# Editing a nanobody against Lon protease

The target was Lon protease from Bacteroidota.

Target sequence: MKANLAMTGEITLRGKVLPVGGIKEKILAAKRAGIKELILCAANRKDIDEINPEYLQGLAFHYVEDIREVIDLALLNEKVSNPIF

Starting nanobody, numbered sequentially along the chain like the target: QVQLQESGGGLVQAGSSLRLACAATGSSLSDYLTGWYRQAPGKQRGMVAIIYLSGSTNYADSVKGRFTISRDNAKNTVYLQMNSLKPEDTATYYCHAIDLEPLPDFSIVALYWGQGTQVTVSS

Predicted structure:
């Protein structure tokens, strides 16, 4: 498993993914760490839309509301590296 | 990294029970988001049950009331108790573990899963 998928957001006891602040700083940190795909709460999409596209280069964004969606995205990433589906 | 091995599958008649086990080595499952997915022939892999770090659980609607996921940290094993089995439960059952490794600005998402165990339910 390659560590190129990351997420931000608070996860509740029921598995809901909640929005967080500081999105621009988190994007820059993810880029410095070599992350290629970042998962965010759907409510944080507006924060991405307001950021200069230059800062977004090299990252793919996924918007979710529930941890089950994160699992599904991780399974897709695994298919690329280990196609057991 | 963690290695997962499923066991407990088999061929049973409708109405029977089975208990699947997912034994882990290399790391403690108490640090992972774990669960069971299943894949029937010709279908996509679908969620069955999830047990969160807190111990809270979530189930697919099709198995609620019949299946129970649990974790035994001393044995480093996650179980799926399957009661009142139906032919539509026939599938390969996969255990998975997700590490959400926290860092100051985000968490690294790492997925691990086993080889699968076959469950076949005859009518």
């Amino acid at each position: 498993m390659k560590a190129n998928l990351a997420m931000t957001g608070e996860i509740t006891l029921r598995g809901k993914v909640l929005p967080v602040g500081g999105i621009k700083e988190k994007i820059l940190a993810a880029k410095r760490a070599g992350i290629k795909e970042l998962i965010l709460c759907a409510a944080n999409r507006k924060d991405i839309d307001e950021i200069n596209p230059e800062y977004l280069q090299g990252l793919a964004f996924h918007y979710v509301e529930d941890i089950r969606e994160v699992i599904d995205l991780a399974l897709l990433n695994e298919k690329v590296s280990n196609p057991i589906f | 990294q963690v290695q997962l091995q499923e066991s407990g599958g088999g061929l049973v008649q409708a109405g029977s029970s089975l208990r699947l086990a997912c034994a882990a080595t290399g790391s403690s499952l108490s640090d992972y988001l774990t669960g069971w997915y299943r894949q029937a022939p010709g279908k996509q892999r679908g969620m069955v049950a999830i047990i969160y770090l807190s111990g809270s659980t979530n189930y697919a609607d099709s198995v609620k009331g019949r299946f129970t996921i649990s974790r035994d940290n001393a044995k480093n094993t996650v179980y799926l108790q399957m009661n009142s089995l139906k032919p539509e439960d026939t599938a390969t059952y996969y255990c998975h573990a997700i590490d959400l490794e926290p860092l100051p600005d985000f968490s690294i998402v790492a997925l691990y899963w086993g080889q699968g165990t076959q469950v076949t339910v005859s009518s």

All structures and outcomes here were computed, and none was confirmed by experiment.

## Serine 107 to phenylalanine

The first candidate changed the nanobody's serine 107 to phenylalanine, and predicted affinity stayed about the same. Ser107, in the CDR3 loop, made a backbone-to-backbone hydrogen bond with the target's Met7. Phenylalanine kept that bond and also leaned against Met7, but the extra contact brought no evident benefit. The starting design remained the parent, the best design so far, on which the next edit was made.

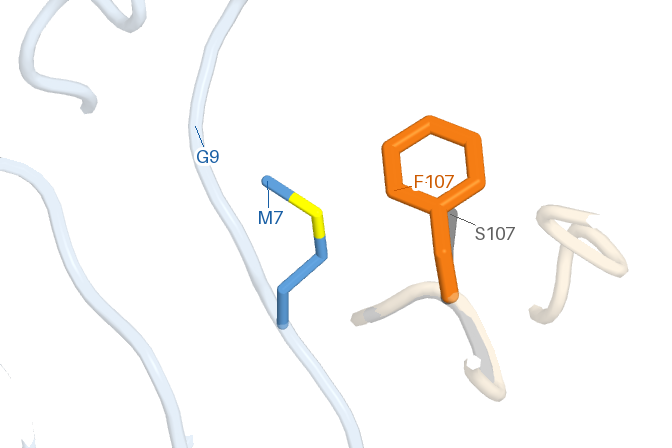
Serine 107 to phenylalanine beside the target's Met7 and Gly9, with the old side chain gray, the new one orange and target residues blue. These views use one predicted model apiece and draw its polar contacts as dashes; the discussion ignores those that don't recur across predictions.

## Alanine 110 to lysine

Changing alanine 110 to lysine, also in CDR3, increased predicted affinity. The alanine had only grazed the target's Met1, and the lysine found no lasting partner. Elsewhere, the nanobody's Tyr37 lost touch with target Leu75. These contacts did not explain the gain, but the candidate became the parent.

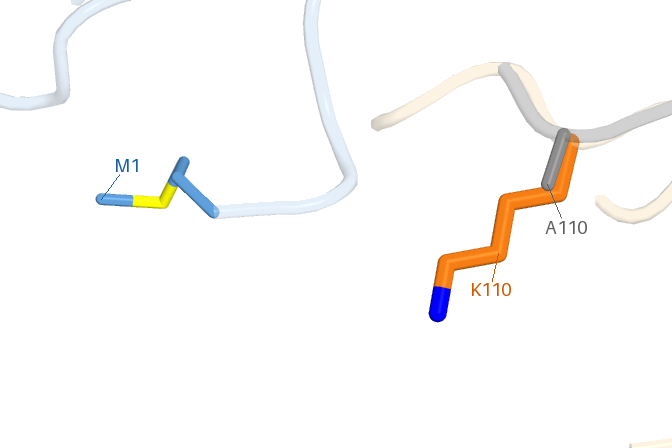
Alanine 110 to lysine, with the target's Met1.

## Asparagine 58 to aspartate

With asparagine 58 changed to aspartate, the model found binding about as likely as before. This CDR2 position had made no consistent contact, whereas aspartate formed a salt bridge with the target's Arg68. Charged groups give up favorable interactions with water when they pair, which may have offset the attraction. The parent was retained.

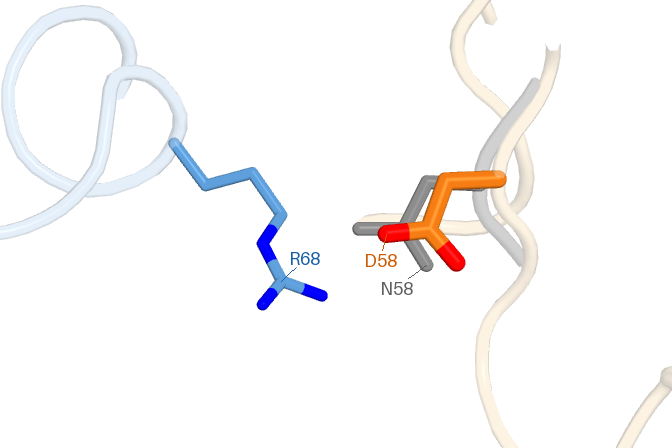
Asparagine 58 to aspartate, with the target's Arg68.

## Leucine 111 to proline

The edit of leucine 111 to proline left predicted affinity essentially unchanged. In CDR3, the leucine had rested against Ala74 and Leu75 on a target helix. Proline kept Ala74 and exchanged Leu75 for Glu78, while the nanobody's Tyr37 regained Leu75. The rearrangement seemed an even trade, and the parent kept leucine.

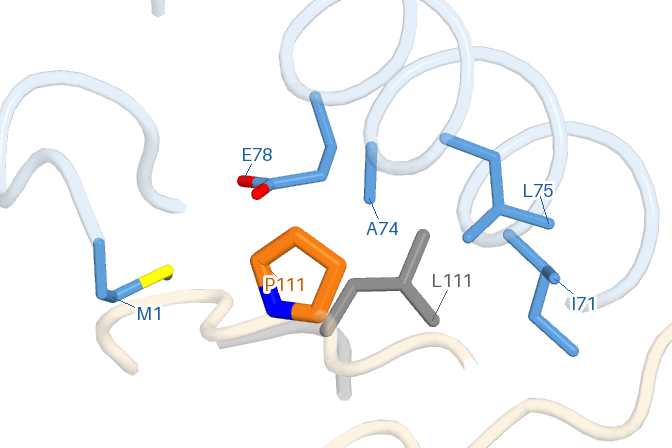
Leucine 111 to proline, with the target's Met1, Ile71, Ala74, Leu75 and Glu78.

## Serine 107 to valine

Changing serine 107 to valine lowered predicted affinity. Like phenylalanine, valine preserved the backbone bond and touched target Met7, but this time other contacts shifted. The nanobody's Leu100 moved from Met7 to Ile11, Ile108 took over Ala6 from Val109, and Tyr37 replaced Leu111 against Leu75. Valine branches close to the backbone and may have unsettled the loop in a way phenylalanine did not. The edit was dropped.

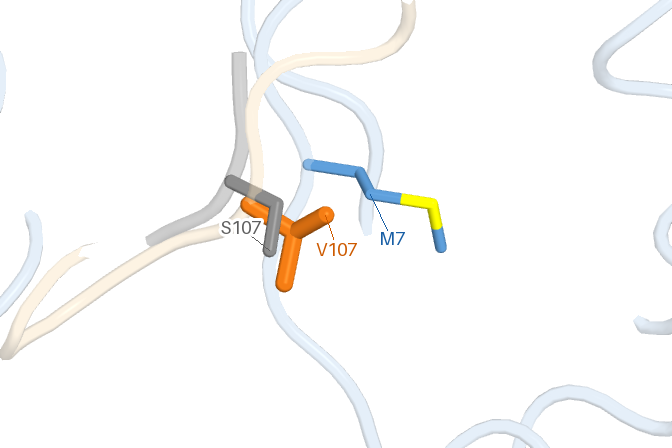
Serine 107 to valine, with the target's Met7.

## Aspartate 105 to glutamate

Predicted affinity held steady when aspartate 105 was changed to glutamate. Both residues lay against the target's helical Lys26 and Ala29, and the longer glutamate also formed a salt bridge with Lys26. As at position 58, a new charge pair alone was not enough, so CDR3 kept its aspartate.

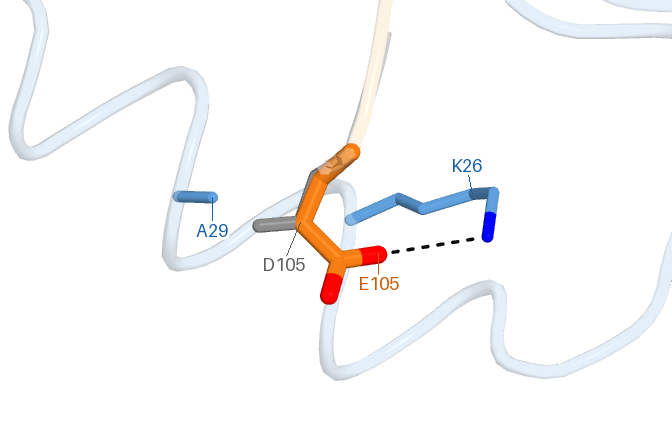
Aspartate 105 to glutamate, with the target's Lys26 and Ala29.

## Leucine 33 to isoleucine, serine 54 to glycine, asparagine 58 to aspartate

This candidate combined leucine 33 to isoleucine, serine 54 to glycine and asparagine 58 to aspartate, and it was more likely to bind, by the model. In CDR1, isoleucine maintained leucine's hydrophobic contact with target Ile67. In CDR2, glycine gave up serine's faint touch on target Leu13, Asp58 again paired with Arg68, and the unedited Ser56 settled against Arg14.

Glycine's flexibility may have helped CDR2 fit, but no single edit could be credited, and Asp58 alone had been neutral. All three passed into the new parent.

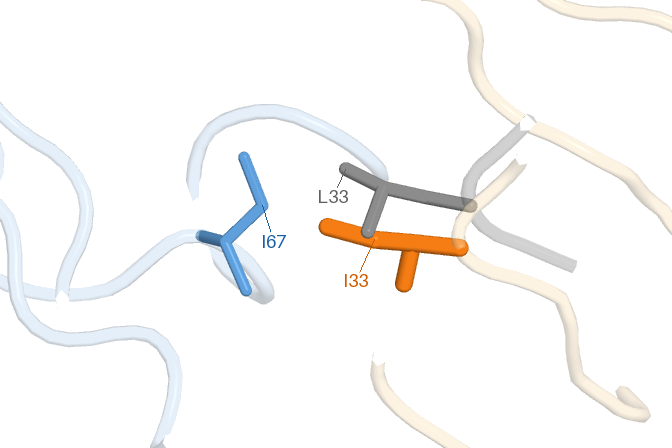
Leucine 33 to isoleucine, with the target's Ile67.

## Serine 56 to arginine

After serine 56 was changed to arginine, predicted affinity decreased. The serine had touched the target's Arg14 and hydrogen-bonded to the backbone of Leu13. Arginine bonded to the backbone of Arg14 instead and brought its own positive charge close to that residue's. Repulsion was the likely cost, and serine stayed.

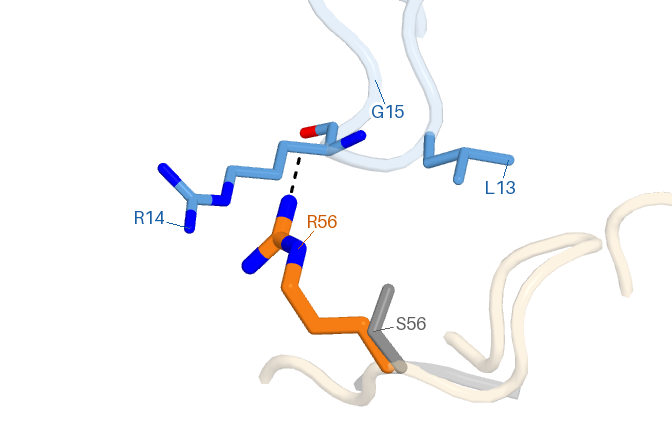
Serine 56 to arginine, with the target's Leu13, Arg14 and Gly15.

## Tyrosine 52 to asparagine, leucine 100 to isoleucine, valine 109 to glycine

Together, tyrosine 52 to asparagine, leucine 100 to isoleucine and valine 109 to glycine caused a large decrease in predicted affinity. The model could not place the nanobody reliably, so only the old contacts were informative. Tyr52 in CDR2 had covered the target's Arg14, Gly15 and Ile67, and Leu100 in CDR3 had met Met7. Val109 had bonded backbone to backbone with target Leu5 while nestling among Leu5, Ala6, Met7 and Val70.

Asparagine and glycine both removed nonpolar surface, a plausible cause, although their effects could not be separated. The candidate was discarded.

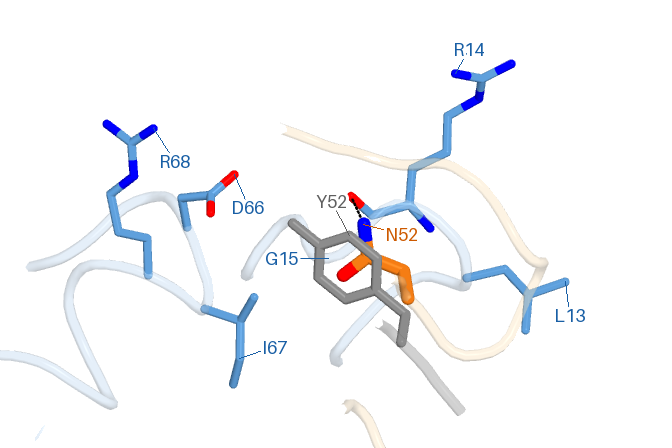
Tyrosine 52 to asparagine, with the target's Leu13 to Gly15 and Asp66 to Arg68.

## Tyrosine 52 to phenylalanine, leucine 100 to isoleucine, phenylalanine 106 to tyrosine

A candidate carrying tyrosine 52 to phenylalanine, leucine 100 to isoleucine and phenylalanine 106 to tyrosine roughly matched the parent in predicted affinity. Phe52 kept tyrosine's partners, and Tyr106 in CDR3 stayed against the target's Ala6, Ala29, Ala30 and Ile35. Ile100 reached target Ile11 and Ile67 as well as Met7. However, the nanobody's Met47 lost Arg68, and Ser56 let go of Leu13 and Arg14.

Gains and losses may have balanced, and the parent was retained. The tolerance of Ile100 here suggested that it had not been the main trouble in the previous candidate.

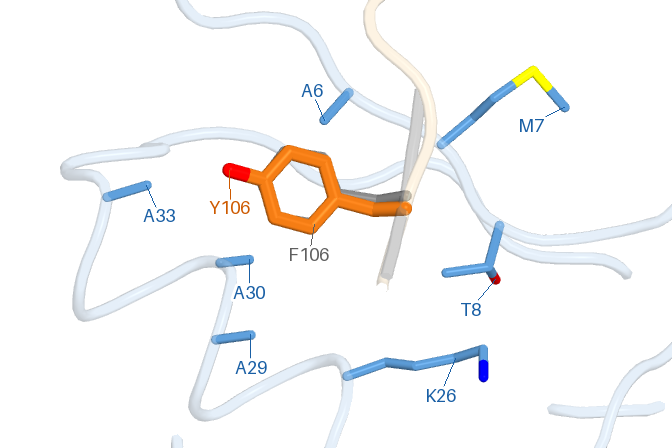
Phenylalanine 106 to tyrosine, with target residues including Ala6, Met7, Ala29 and Ala30.

## Isoleucine 33 to leucine, aspartate 105 to tyrosine, leucine 111 to isoleucine

Changing isoleucine 33 to leucine, aspartate 105 to tyrosine and leucine 111 to isoleucine made binding less likely, by the model. Leu33 still met target Ile67, and Tyr105 still met Lys26 and Ala29, though without a negative charge to complement the lysine. Ile111 kept Ala74 but traded Leu75 and Glu78 for Ile71.

Elsewhere, the nanobody's Met47 lost Arg68, Tyr52 lost Ile67, and Ser56 lost its bond to Leu13. This scattered loosening may have explained the decline, but it could not be traced to one edit. None was kept.

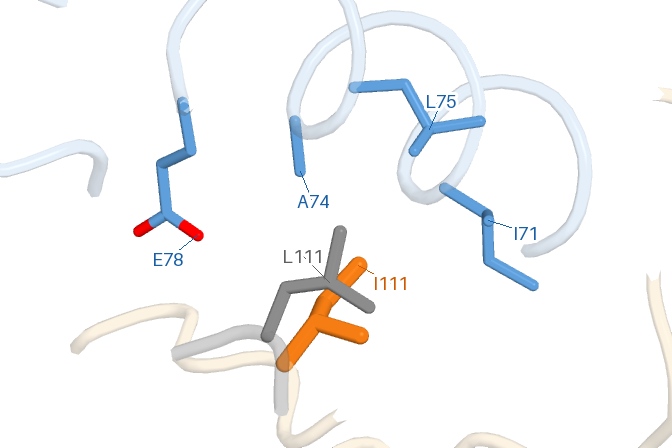
Leucine 111 to isoleucine, with the target's Ile71, Ala74, Leu75 and Glu78.

## Threonine 57 to valine, isoleucine 98 to asparagine, serine 107 to alanine

With threonine 57 to valine, isoleucine 98 to asparagine and serine 107 to alanine, predicted affinity fell sharply. Val57 in CDR2 lost threonine's marginal contact with target Arg14, Ala107 retained the backbone bond to Met7, and the nanobody's Met47 left Arg68.

Asn98 in CDR3 still touched target Ile71, but now set a polar amide against a hydrocarbon side chain. That mismatch was a reasonable suspect, though it was never tested alone. The parent stood.

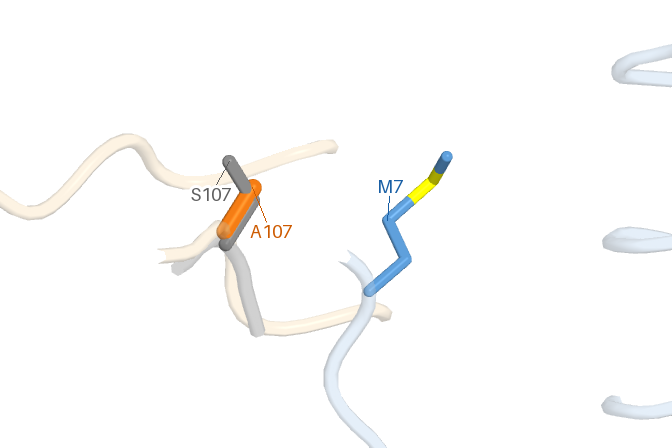
Serine 107 to alanine, with the target's Met7.

## Isoleucine 33 to leucine, serine 56 to threonine, valine 109 to glutamate

The combination of isoleucine 33 to leucine, serine 56 to threonine and valine 109 to glutamate was far less likely to bind, by the model, and was set aside. No trustworthy arrangement of the complex emerged. In the parent, Ile33 had met target Ile67, Ser56 had engaged Leu13 and Arg14, and Val109 had sat between the Leu5 to Met7 strand and Val70.

The first two edits were chemically mild, whereas glutamate brought a charge to a hydrophobic site. Both candidates that replaced Val109 lost a reliable placement, which pointed to its importance without isolating it.

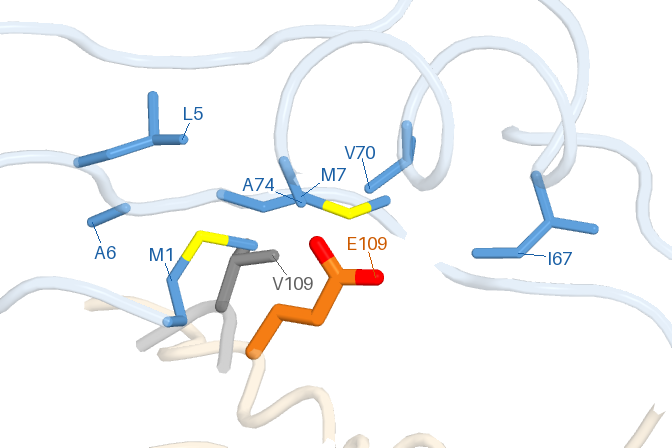
Valine 109 to glutamate, with target residues including Leu5, Ala6, Met7 and Val70.

## Threonine 57 to tryptophan

Changing threonine 57 to tryptophan made no appreciable difference to predicted affinity. Threonine had only brushed target Arg14, and the large ring found nothing to hold consistently, while the nanobody's His96 lost Ile71. Position 57 appeared to lie outside the working interface, and the edit was not adopted.

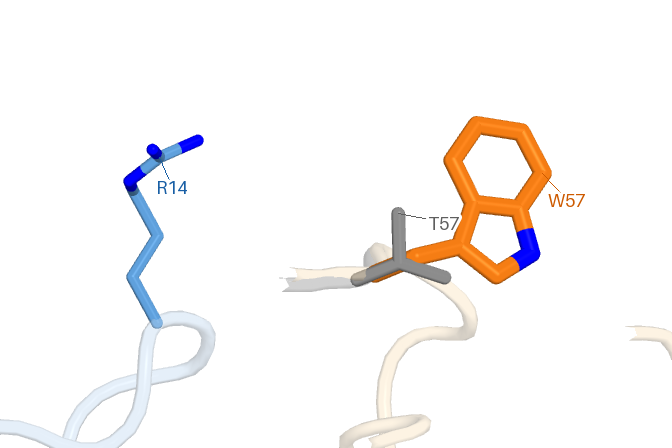
Threonine 57 to tryptophan, with the target's Arg14.

## Isoleucine 98 to leucine

When isoleucine 98 was changed to leucine, predicted affinity increased. Isoleucine had touched target Ile71, while leucine reached both Ile71 and Ile67, about a turn apart on the same helix. The two side chains are equal in size and both nonpolar, so leucine's more distant branch point probably fitted this surface better. This candidate became the parent.

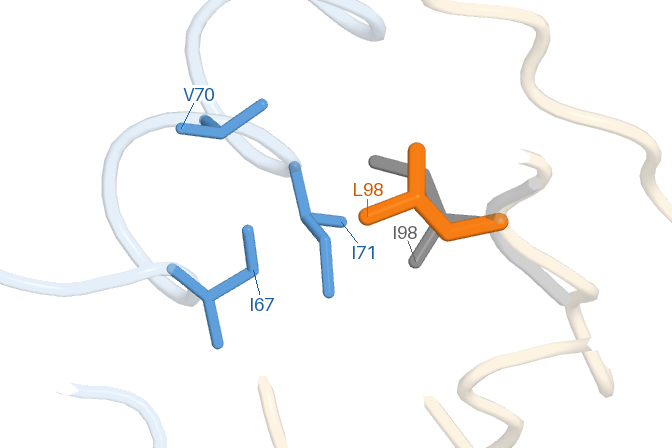
Isoleucine 98 to leucine, with the target's Ile67, Val70 and Ile71.

## Tyrosine 52 to isoleucine

The edit of tyrosine 52 to isoleucine left predicted affinity about level. Isoleucine covered the same target residues, Arg14, Gly15 and Ile67, although the nanobody's Ile50 lost Arg68. Nonpolar bulk apparently sufficed here without an aromatic ring. The parent kept tyrosine.

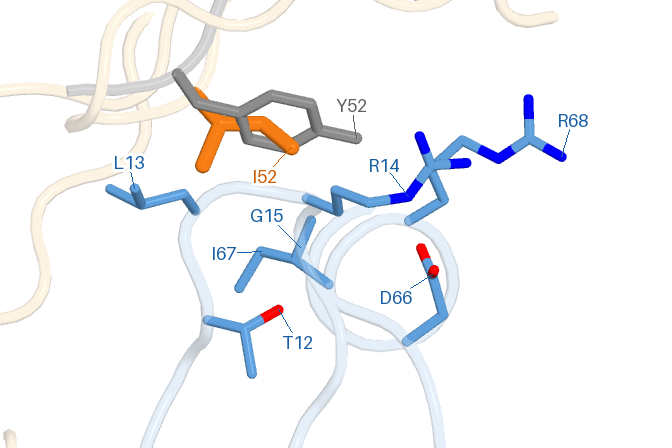
Tyrosine 52 to isoleucine, with the target's Thr12 to Gly15 and Asp66 to Arg68.

## The best design

The best design carried leucine 33 to isoleucine, serine 54 to glycine, asparagine 58 to aspartate, isoleucine 98 to leucine and alanine 110 to lysine. Its predicted affinity was far above that of the starting nanobody, and its interface was modelled with confidence.

Final sequence: QVQLQESGGGLVQAGSSLRLACAATGSSLSDYITGWYRQAPGKQRGMVAIIYLGGSTDYADSVKGRFTISRDNAKNTVYLQMNSLKPEDTATYYCHALDLEPLPDFSIVKLYWGQGTQVTVSS

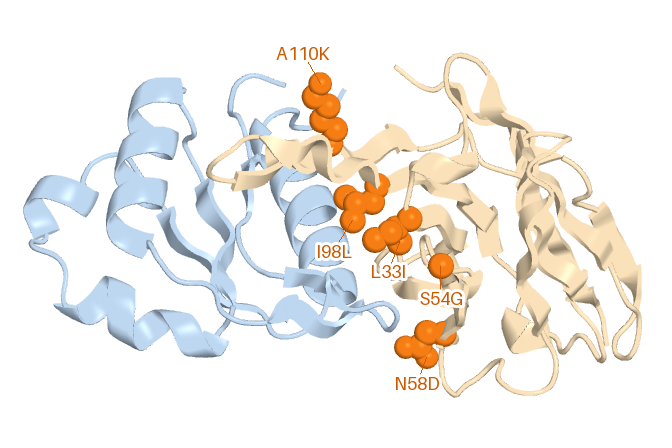
The whole final complex, with the target pale blue, the nanobody pale orange and side chains that differ from the start as orange spheres.

## What this target wants from a binder

The predictions favored hydrophobic coverage of the target helix bearing Ile67, Ile71, Ala74 and Leu75. Leucine at nanobody position 98 gave the clearest gain from a better fit, with Leu111 and the framework residues Tyr37 and Trp113 alongside it. Those two framework residues also hydrogen-bonded to target Asp72 and Glu78, respectively.

Along the target's Leu5 to Met7 strand, the favored designs paired backbones through nanobody positions 107 and 109. They kept a nonpolar valine at 109, an aliphatic side chain at 100, and an aromatic ring at 106 against target Ala6, Ala29, Ala30 and Ile35. Near target Arg14, they had nonpolar bulk at 52 and a small serine at 56. Lysine at 110 also helped, for reasons the contacts did not reveal.

The predictions argued against a positive charge at 56 and valine at 107. Less directly, because the edits came in groups, they argued against asparagine at 52 or 98 and glycine or glutamate at 109. Salt bridges to the target's Arg68 and Lys26 were tolerated, but neither raised predicted affinity by itself.